Self-test: a three-helix-sized question set on a minibinder for a Rieske domain-containing protein

The binder covers a patch of the target built mostly from loops, with two exposed strand residues and the end of a helix beside them. The patch is largely apolar and aromatic, with an arginine and a histidine adding polar character. The target is a bacterial Rieske domain-containing protein; such domains typically hold an iron-sulfur cluster. Everything here, structures and outcomes alike, comes from a structure prediction model, and no assay has tested any of it.

Target sequence: MTSSHSVRSTPTSHVVGRVDDLPPGSSTFVPVGKFGVGVYNVGGEFRAVTNYCPHRGGPLCVGRRYPVIEPSEPYQFEVSGEDEILKCPWHGWEFDLRDGVSEVGTKRIRMHRVRVEDGLVILEGV

Starting binder sequence, 63 residues: QNERNLYLQILYSLRYVLDELRGGRKFDYVPEFVQYARPYIDRMDDPAYKRELRRLADEIMRQ

The two are predicted to dock like this:
């Protein structure tokens, strides 16, 4: 017997792809919503951001990604193993994909929930 | 490479700006916005992508 079906929701979930096709360091673009959404695998964790820079509306997801560089020993630096910093190509504002906060801390990019279910990457809330 | 993704990323950005302008919103920086997009458009290999993005950029400047 089929279980009772919940009330039909709006179509807000999108299959992005398979986990195996989106290894750490990869990204893809999902053409949904007003701006589209970039989906990034940051060190094994998926992050989804709206293709809109809050500075002046540039296409954020065109931007390149960079690791965080931190001091570790005197005269040495540690590079994170992740390319978690997304830099808008228009004016070079940088945002950390892990929490969406800019380096200057006054702007936040729009982020969306991503879940993994049965080997599929699923974008929600768009 | 992923030229299709670059095309879509710019396409969606230009569409948004055009829709907002047609809806009466004013942007302080529309000419600058188009100026930043132009090198990305011009570097595309696919003539259909380039043509559509140029069409949108031209329409934005006419607003």
């Amino acid at each position: 017997m089929t279980s009772s079906h919940s009330v039909r929701s709006t179509p807000t979930s999108h299959v992005v792809g398979r986990v195996d096709d989106l290894p750490p360091g990869s990204s893809t673009f999902v053409p949904v919503g007003k701006f589209g959404v970039g989906v990034y695998n940051v060190g094994g964790e998926f992050r989804a951001v709206t293709n809109y820079c809050p500075h002046r509306g540039g296409p954020l997801c065109v931007g390149r990604r960079y690791p965080v560089i931190e001091p570790s020993e005197p005269y040495q630096f540690e590079v994170s193993g992740e390319d978690e910093i997304l830099k808008c190509p228009w004016h070079g504002w940088e945002f950390d994909l892990r929490d969406g906060v800019s380096e200057v801390g006054t702007k936040r990019i729009r982020m969306h929930r991503v879940r993994v279910e049965d080997g599929l990457v699923i974008l929600e809330g768009v | 490479q992923n030229e299709r993704n670059l095309y879509l990323q710019i396409l969606y950005s230009l569409r948004y700006v055009l829709d907002e302008l047609r809806g009466g919103r004013k942007f302080d920086y529309v000419p600058e916005f188009v100026q930043y997009a132009r090198p990305y458009i011009d570097r595309m290999d696919d003539p259909a992508y380039k043509r559509e993005l140029r069409r949108l950029a031209d329409e934005i400047m006419r607003q």

In the starting model, helix 1 of the binder lays N5, L6, L8, Q9, Y12, S13 and Y16 across the target's F29, P31, F35, N51, Y52, P59, C61 and V62. The loop residue Y29 meets the target's R56. Helix 2 brings E32, F33, Y36, A37 and Y40 to the target's G57, V62, W90 and H91. Each design below is compared with the template, meaning the best design so far.

What happens when L6I/Y40F reshapes one apolar residue on helix 1 and removes a hydroxyl on helix 2?

Prediction: L6I/Y40F comes out ahead, and both mutations enter the template. Y40 touches the target's V62 and W90; F40 keeps both and adds P89. I6 has only a slight contact with V62, less than L6 had. The side chain of binder Q1 gains hydrogen bonds to the backbone of the target's C61 and V62, while Q9 loses its side-chain bond to C61. A less polar ring probably suits the apolar surface at position 40, but the two mutations are not separated.

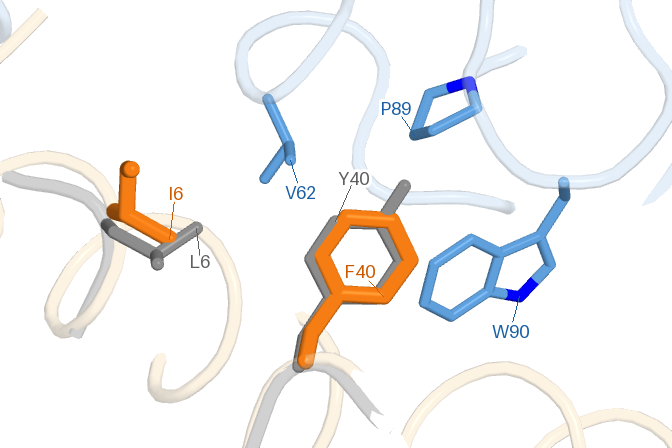
Close-up of L6I/Y40F, old side chains gray, new ones orange and the target's V62, P89 and W90 blue. Here and below, any dashes link polar atoms that lie close in one sampled model; the text follows the consensus of the predictions, so the two can differ.

What if Y29D puts a negative charge in the loop while F40H puts a more polar ring on helix 2?

Prediction: Y29D/F40H falls far behind, so the template stands. Y29 packs against the target's R56; D29 instead meets W90 and hydrogen-bonds to H91. F40 covers V62, P89 and W90, whereas H40 only grazes V62. Both Q1 hydrogen bonds disappear, as does F33's contact with G57, though Y36 gains P89. The more polar ring may fit the apolar surface less well; how much each mutation costs is unknown.

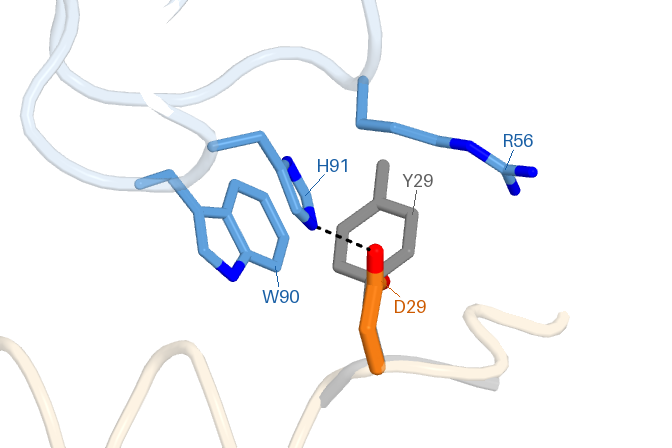
Close-up of Y29D, the old binder laid onto the new pose, with the target's R56, W90 and H91.

Does Y29F/F40Q, which keeps a ring in the loop but removes one from helix 2, do any better than the template?

Prediction: No, predicted affinity is far lower, and neither mutation is kept. F29 still packs against the target's R56, as Y29 does. Q40 retains only light contact with V62 and P89 and loses W90. Q1 again gives up its bonds to C61 and V62, and F33 leaves G57, while Q9 regains a side-chain bond to the C61 backbone. Swapping an aromatic side chain for a polar one is a likely part of the cost, though the pair is untangled by nothing here.

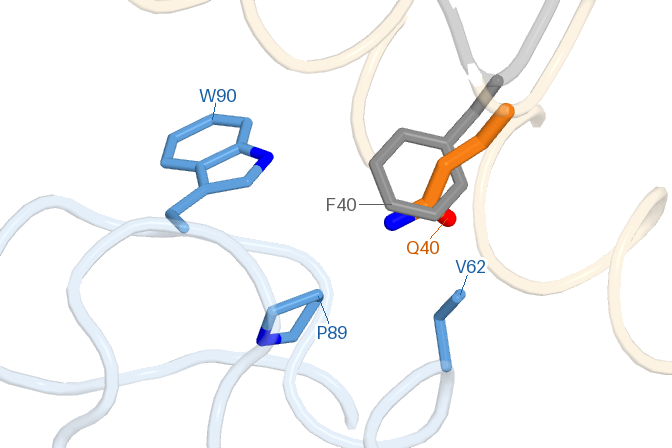
Close-up of F40Q, with the target's V62, P89 and W90.

On helix 1, what does S13V do by trading a small polar side chain for a small apolar one?

Prediction: S13V is level with the template, which stays as it was. Both S13 and V13 pack against the target's P59, and Y12 picks up a contact with G36. Since the main contact is unchanged, this spot seems tolerant of either small side chain.

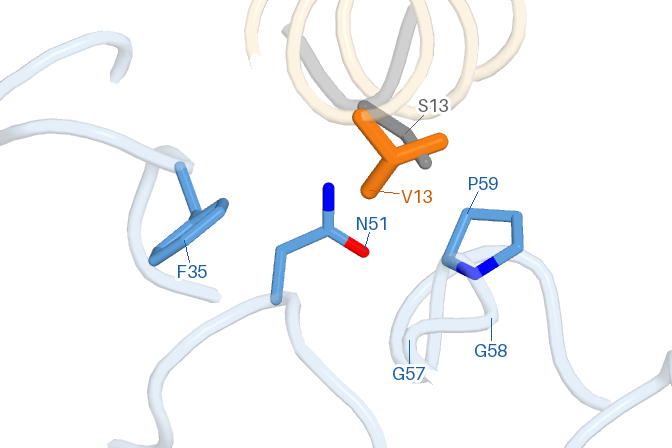
Close-up of S13V, with the target's F35, N51, G57, G58 and P59.

How does helix 1 fare when N5E/Q9E replaces two neutral side chains with negatively charged ones?

Prediction: N5E/Q9E lands far behind and is dropped. In the template, N5 packs against the target's F29, and Q9 touches F29, N51, C61 and V62 while its backbone hydrogen-bonds to N51. For the variant, the model does not settle on a trustworthy placement, so there are no new contacts to compare. Added charge may suit this mostly apolar stretch poorly, but the contacts cannot confirm it.

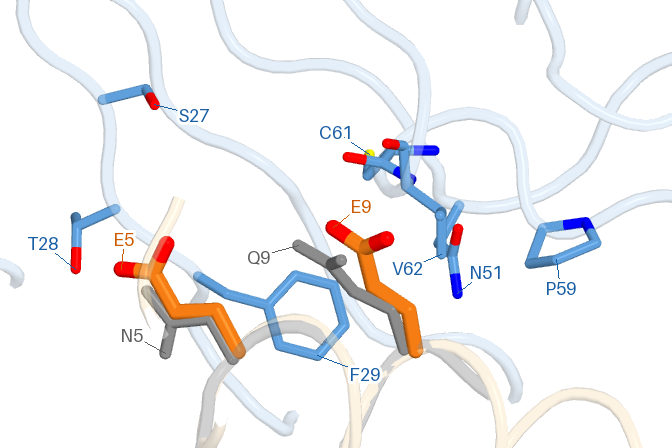
Close-up of N5E/Q9E, the variant laid onto the earlier design's pose, with the target's S27, T28, F29, N51, P59, C61 and V62.

Would A37F, a much larger side chain on helix 2, fill more of the interface?

Prediction: A37F comes out far behind, and A37 remains. A37 packs against the target's W90, but F37 meets P59 instead. The rest of the interface shifts too: Q1 loses its bonds to C61 and V62, F33 trades G57 for P59, and Y29 gains W90. The likely reason is size, with the bulky ring displacing neighboring contacts.

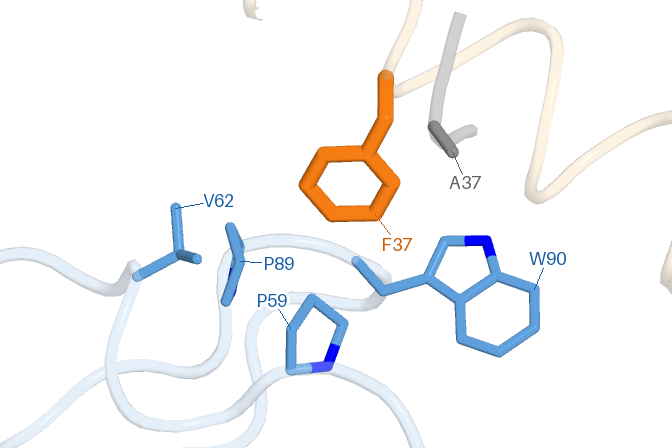
Close-up of A37F, with the target's P59, V62, P89 and W90.

What if F33H gives helix 2 a ring that can hydrogen-bond?

Prediction: F33H gives a higher predicted affinity and joins the template. F33 packs against the target's G57 and W90. H33 keeps G57, gives up W90, and hydrogen-bonds through its side chain to the backbone of R56. Q1 loses its bond to V62. The new polar contact plausibly outweighs the lost packing.

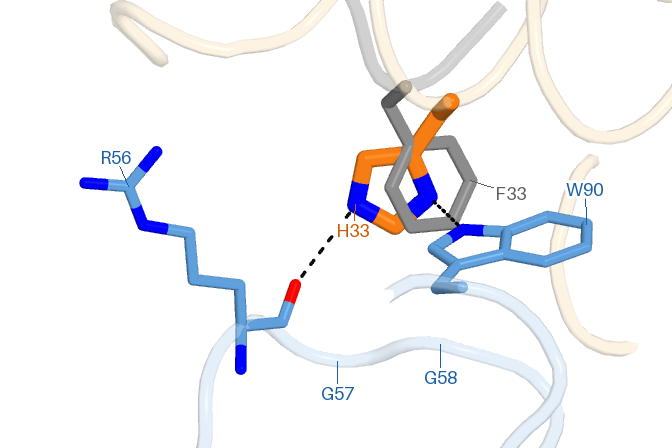
Close-up of F33H, with the target's R56, G57, G58 and W90.

Can E32D/F40Q, a shorter acid plus a polar side chain in place of a ring, hold helix 2 in place?

Prediction: Far behind again, so E32 and F40 stay. E32 forms a salt bridge with the target's R56 and a hydrogen bond to H91; D32 keeps only the latter. Q40 touches V62, P89 and W90 weakly where F40 packs firmly. H33 also loses G57, and A37 loses W90. The shorter acid may not reach R56, but its share of the loss cannot be separated from that of F40Q.

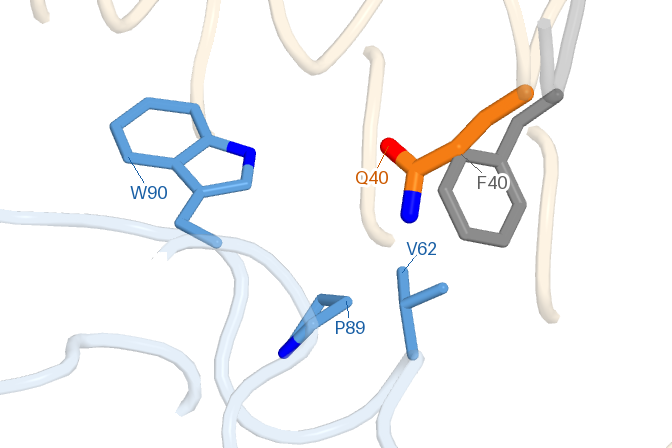
Close-up of F40Q, with the target's V62, P89 and W90.

What does Q9P do, placing a rigid proline in helix 1?

Prediction: Q9P scarcely moves the prediction, and the template keeps Q9. P9 still packs against the target's F29, C61 and V62 and keeps the backbone hydrogen bond to N51, losing only its packing there. Elsewhere, R4 and N5 gain side-chain bonds to the F29 backbone, and N5 another to S27. Against that, Q1 loses its C61 bond, N5 its packing on F29, and L8 its contact with P31. Gains and losses may roughly cancel.

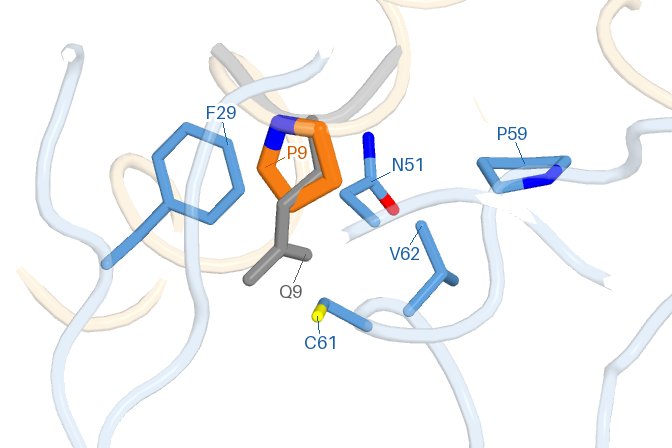
Close-up of Q9P, with the target's F29, N51, P59, C61 and V62.

How does Y12N/H33Y change the picture, removing a ring from helix 1 and enlarging one on helix 2?

Prediction: Y12N/H33Y is far behind, and the template is unchanged. Y12 packs against the target's P31 and F35 and hydrogen-bonds to the P31 backbone; N12 retains only F35. Y33 hydrogen-bonds to the backbone of G57 rather than R56, keeps its packing on G57 and adds W90. The clearer loss is at position 12, where a small polar side chain replaces a large aromatic one, but the pair was not split.

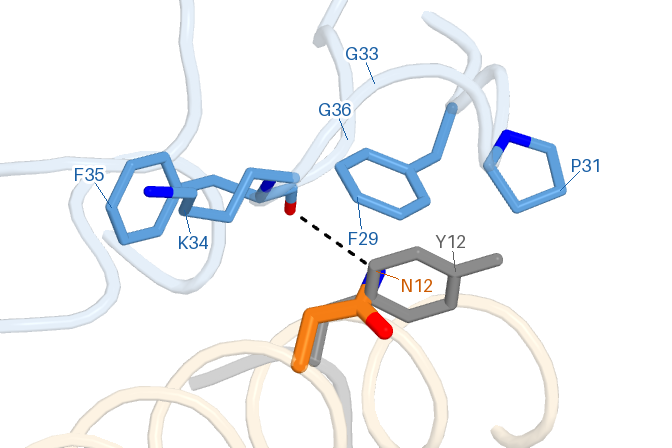
Close-up of Y12N, with the target's F29, P31, G33, K34, F35 and G36.

What about Q9S/F40K, a smaller polar side chain on helix 1 and a positive charge on helix 2?

Prediction: Q9S/F40K comes out behind, plainly but not drastically, and is not kept. S9 holds the target's F29 and C61 and the backbone bond to N51, but no longer packs on N51 or V62. K40 keeps V62 and loses P89 and W90. R4 and N5 gain bonds to the backbones of F29 and S27 respectively, and N5 reaches T28, while Q1 loses its C61 bond, L8 loses P31 and H33 loses G57. A charged chain is probably a poor stand-in for a ring against W90.

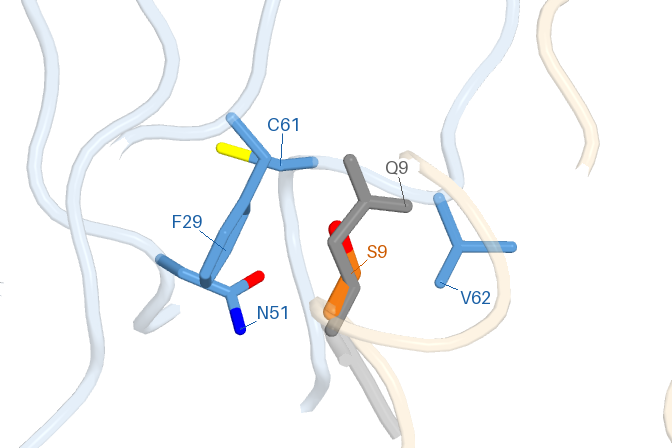
Close-up of Q9S, with the target's F29, N51, C61 and V62.

Does I10V/E32H, a slight trim on helix 1 and the loss of an acid on helix 2, keep the template's standing?

Prediction: No, it drops far behind, and both mutations are discarded. I10 and V10 alike make only a glancing contact with the target's V62. E32, however, has a salt bridge with R56 and a hydrogen bond to H91, and H32 has no lasting contact at all. Losing the negative charge opposite R56 likely matters, though I10V was not tested alone.

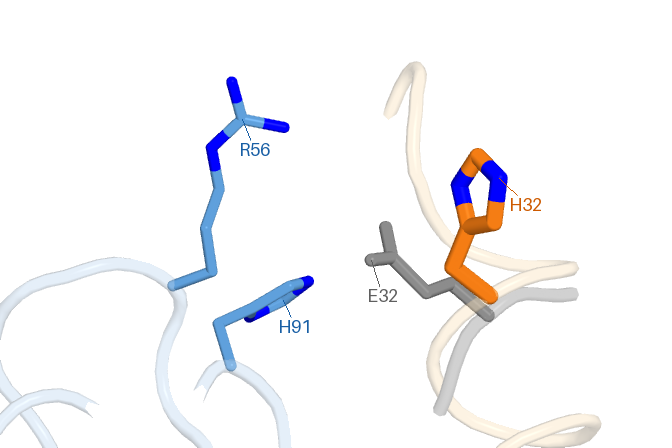
Close-up of E32H, with the target's R56 and H91.

What remains at position 33 if H33A cuts the side chain down to a methyl group?

Prediction: H33A is far behind, so H33 stays. H33 bonds to the backbone of the target's R56 and packs on G57; A33 touches only W90. E32 loses its salt bridge with R56, Q9 its packing on N51, and Y36 its contact with H91. Y12 gains K34, and Y29 gains W90 and a side-chain bond to the R56 backbone. An alanine side chain cannot hydrogen-bond, which probably explains part of the drop.

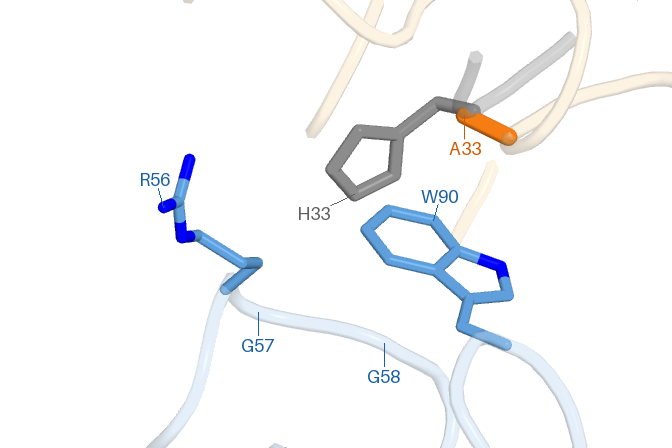
Close-up of H33A, with the target's R56, G57, G58 and W90.

On helix 1, how does L8I/Q9E perform, reshaping an apolar side chain next to a new negative charge?

Prediction: L8I/Q9E trails the template by a wide margin and is set aside. I8 keeps the target's F29 but loses P31. E9 keeps F29, C61, V62 and the backbone bond to N51, losing its packing on N51. Q1 also drops its C61 bond and N5 its contact with F29. The added charge may be unwelcome here, but L8I could share the blame.

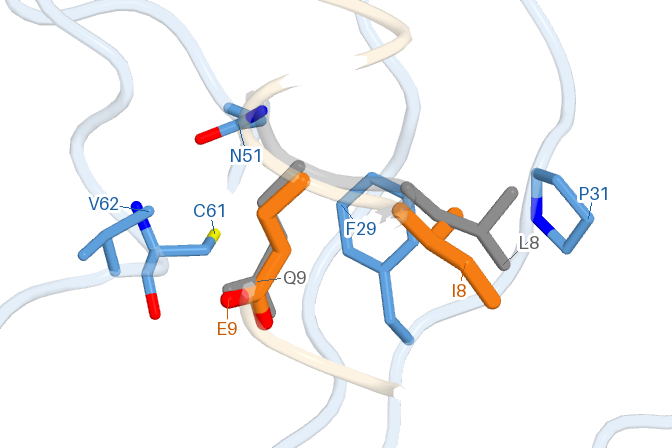
Close-up of L8I/Q9E, with the target's F29, P31, N51, C61 and V62.

Can P31Y/P39G matter, when both binder prolines on helix 2 sit away from the target?

Prediction: P31Y/P39G comes out ahead, and both mutations join the template. Neither the old nor the new side chains have a lasting target contact. Y36 gains a side-chain hydrogen bond to the backbone of the target's W90, while H33 loses G57. Removing prolines may ease the helix, but the contacts do not settle the reason.

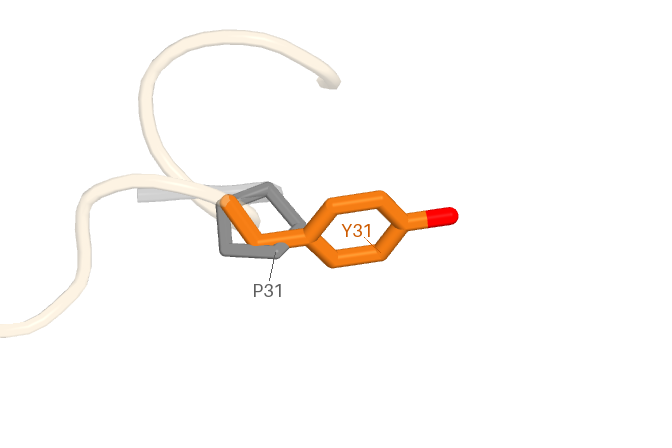
Close-up of P31Y, with no target residue close enough to be drawn.

Finally for helix 2, what does Y36A do by removing a large aromatic side chain?

Prediction: Y36A falls behind, and Y36 is retained. Y36 packs on the target's W90 and H91 and hydrogen-bonds to the W90 backbone. A36 keeps only the W90 packing, though E32 now packs on H91. The small side chain probably offers too little surface and no hydrogen bond.

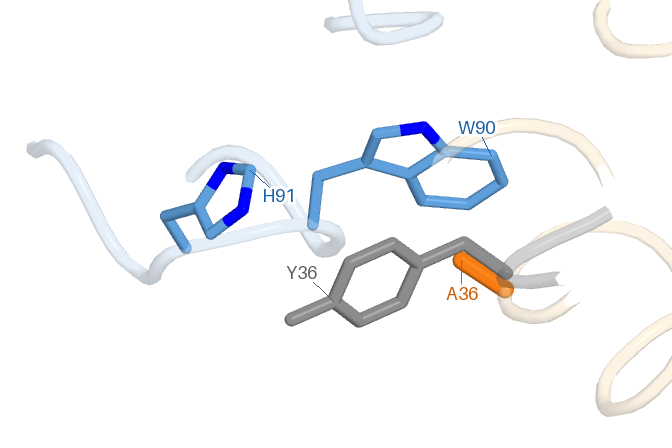
Close-up of Y36A, with the target's W90 and H91.

The overall best is therefore the template carrying L6I, P31Y, F33H, P39G and Y40F, and its predicted affinity is far higher than that of the starting design. In its final model, H33 packs on and hydrogen-bonds to the target's W90.

Final binder sequence: QNERNIYLQILYSLRYVLDELRGGRKFDYVYEHVQYARGFIDRMDDPAYKRELRRLADEIMRQ

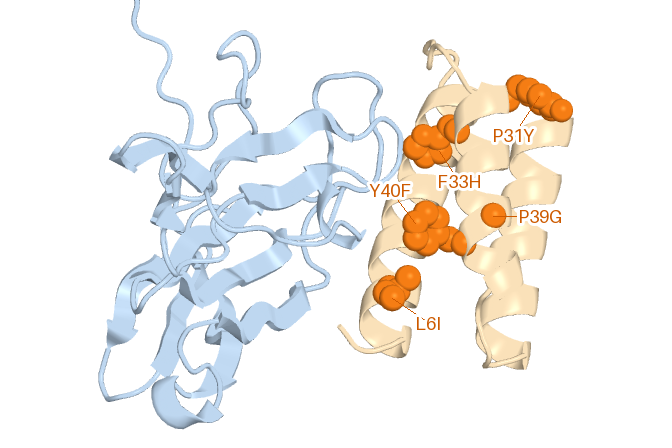
The whole final complex, target pale blue and binder pale orange, with side chains that differ from the start as orange spheres.

What does this target want from a binder? The predictions favor an aromatic, apolar side chain at position 40, against V62, P89 and W90; histidine, glutamine and lysine there all came out behind, though always with a partner mutation. Position 33 favors histidine over phenylalanine and alanine, each compared singly. Position 36 favors tyrosine over alanine, and position 37 wants to stay small beneath W90's neighborhood. Glutamate at 32 looks valuable for R56 and H91, and tyrosine at 12 for P31 and F35, but both rest on paired mutations. Position 9 accepts glutamine or proline, while both designs with glutamate there did badly, again in company. Position 13 tolerates serine or valine. The things to avoid, then, are polar replacements for the ring at 40, bulk at 37, and, more tentatively, new negative charge along helix 1 near F29 and C61.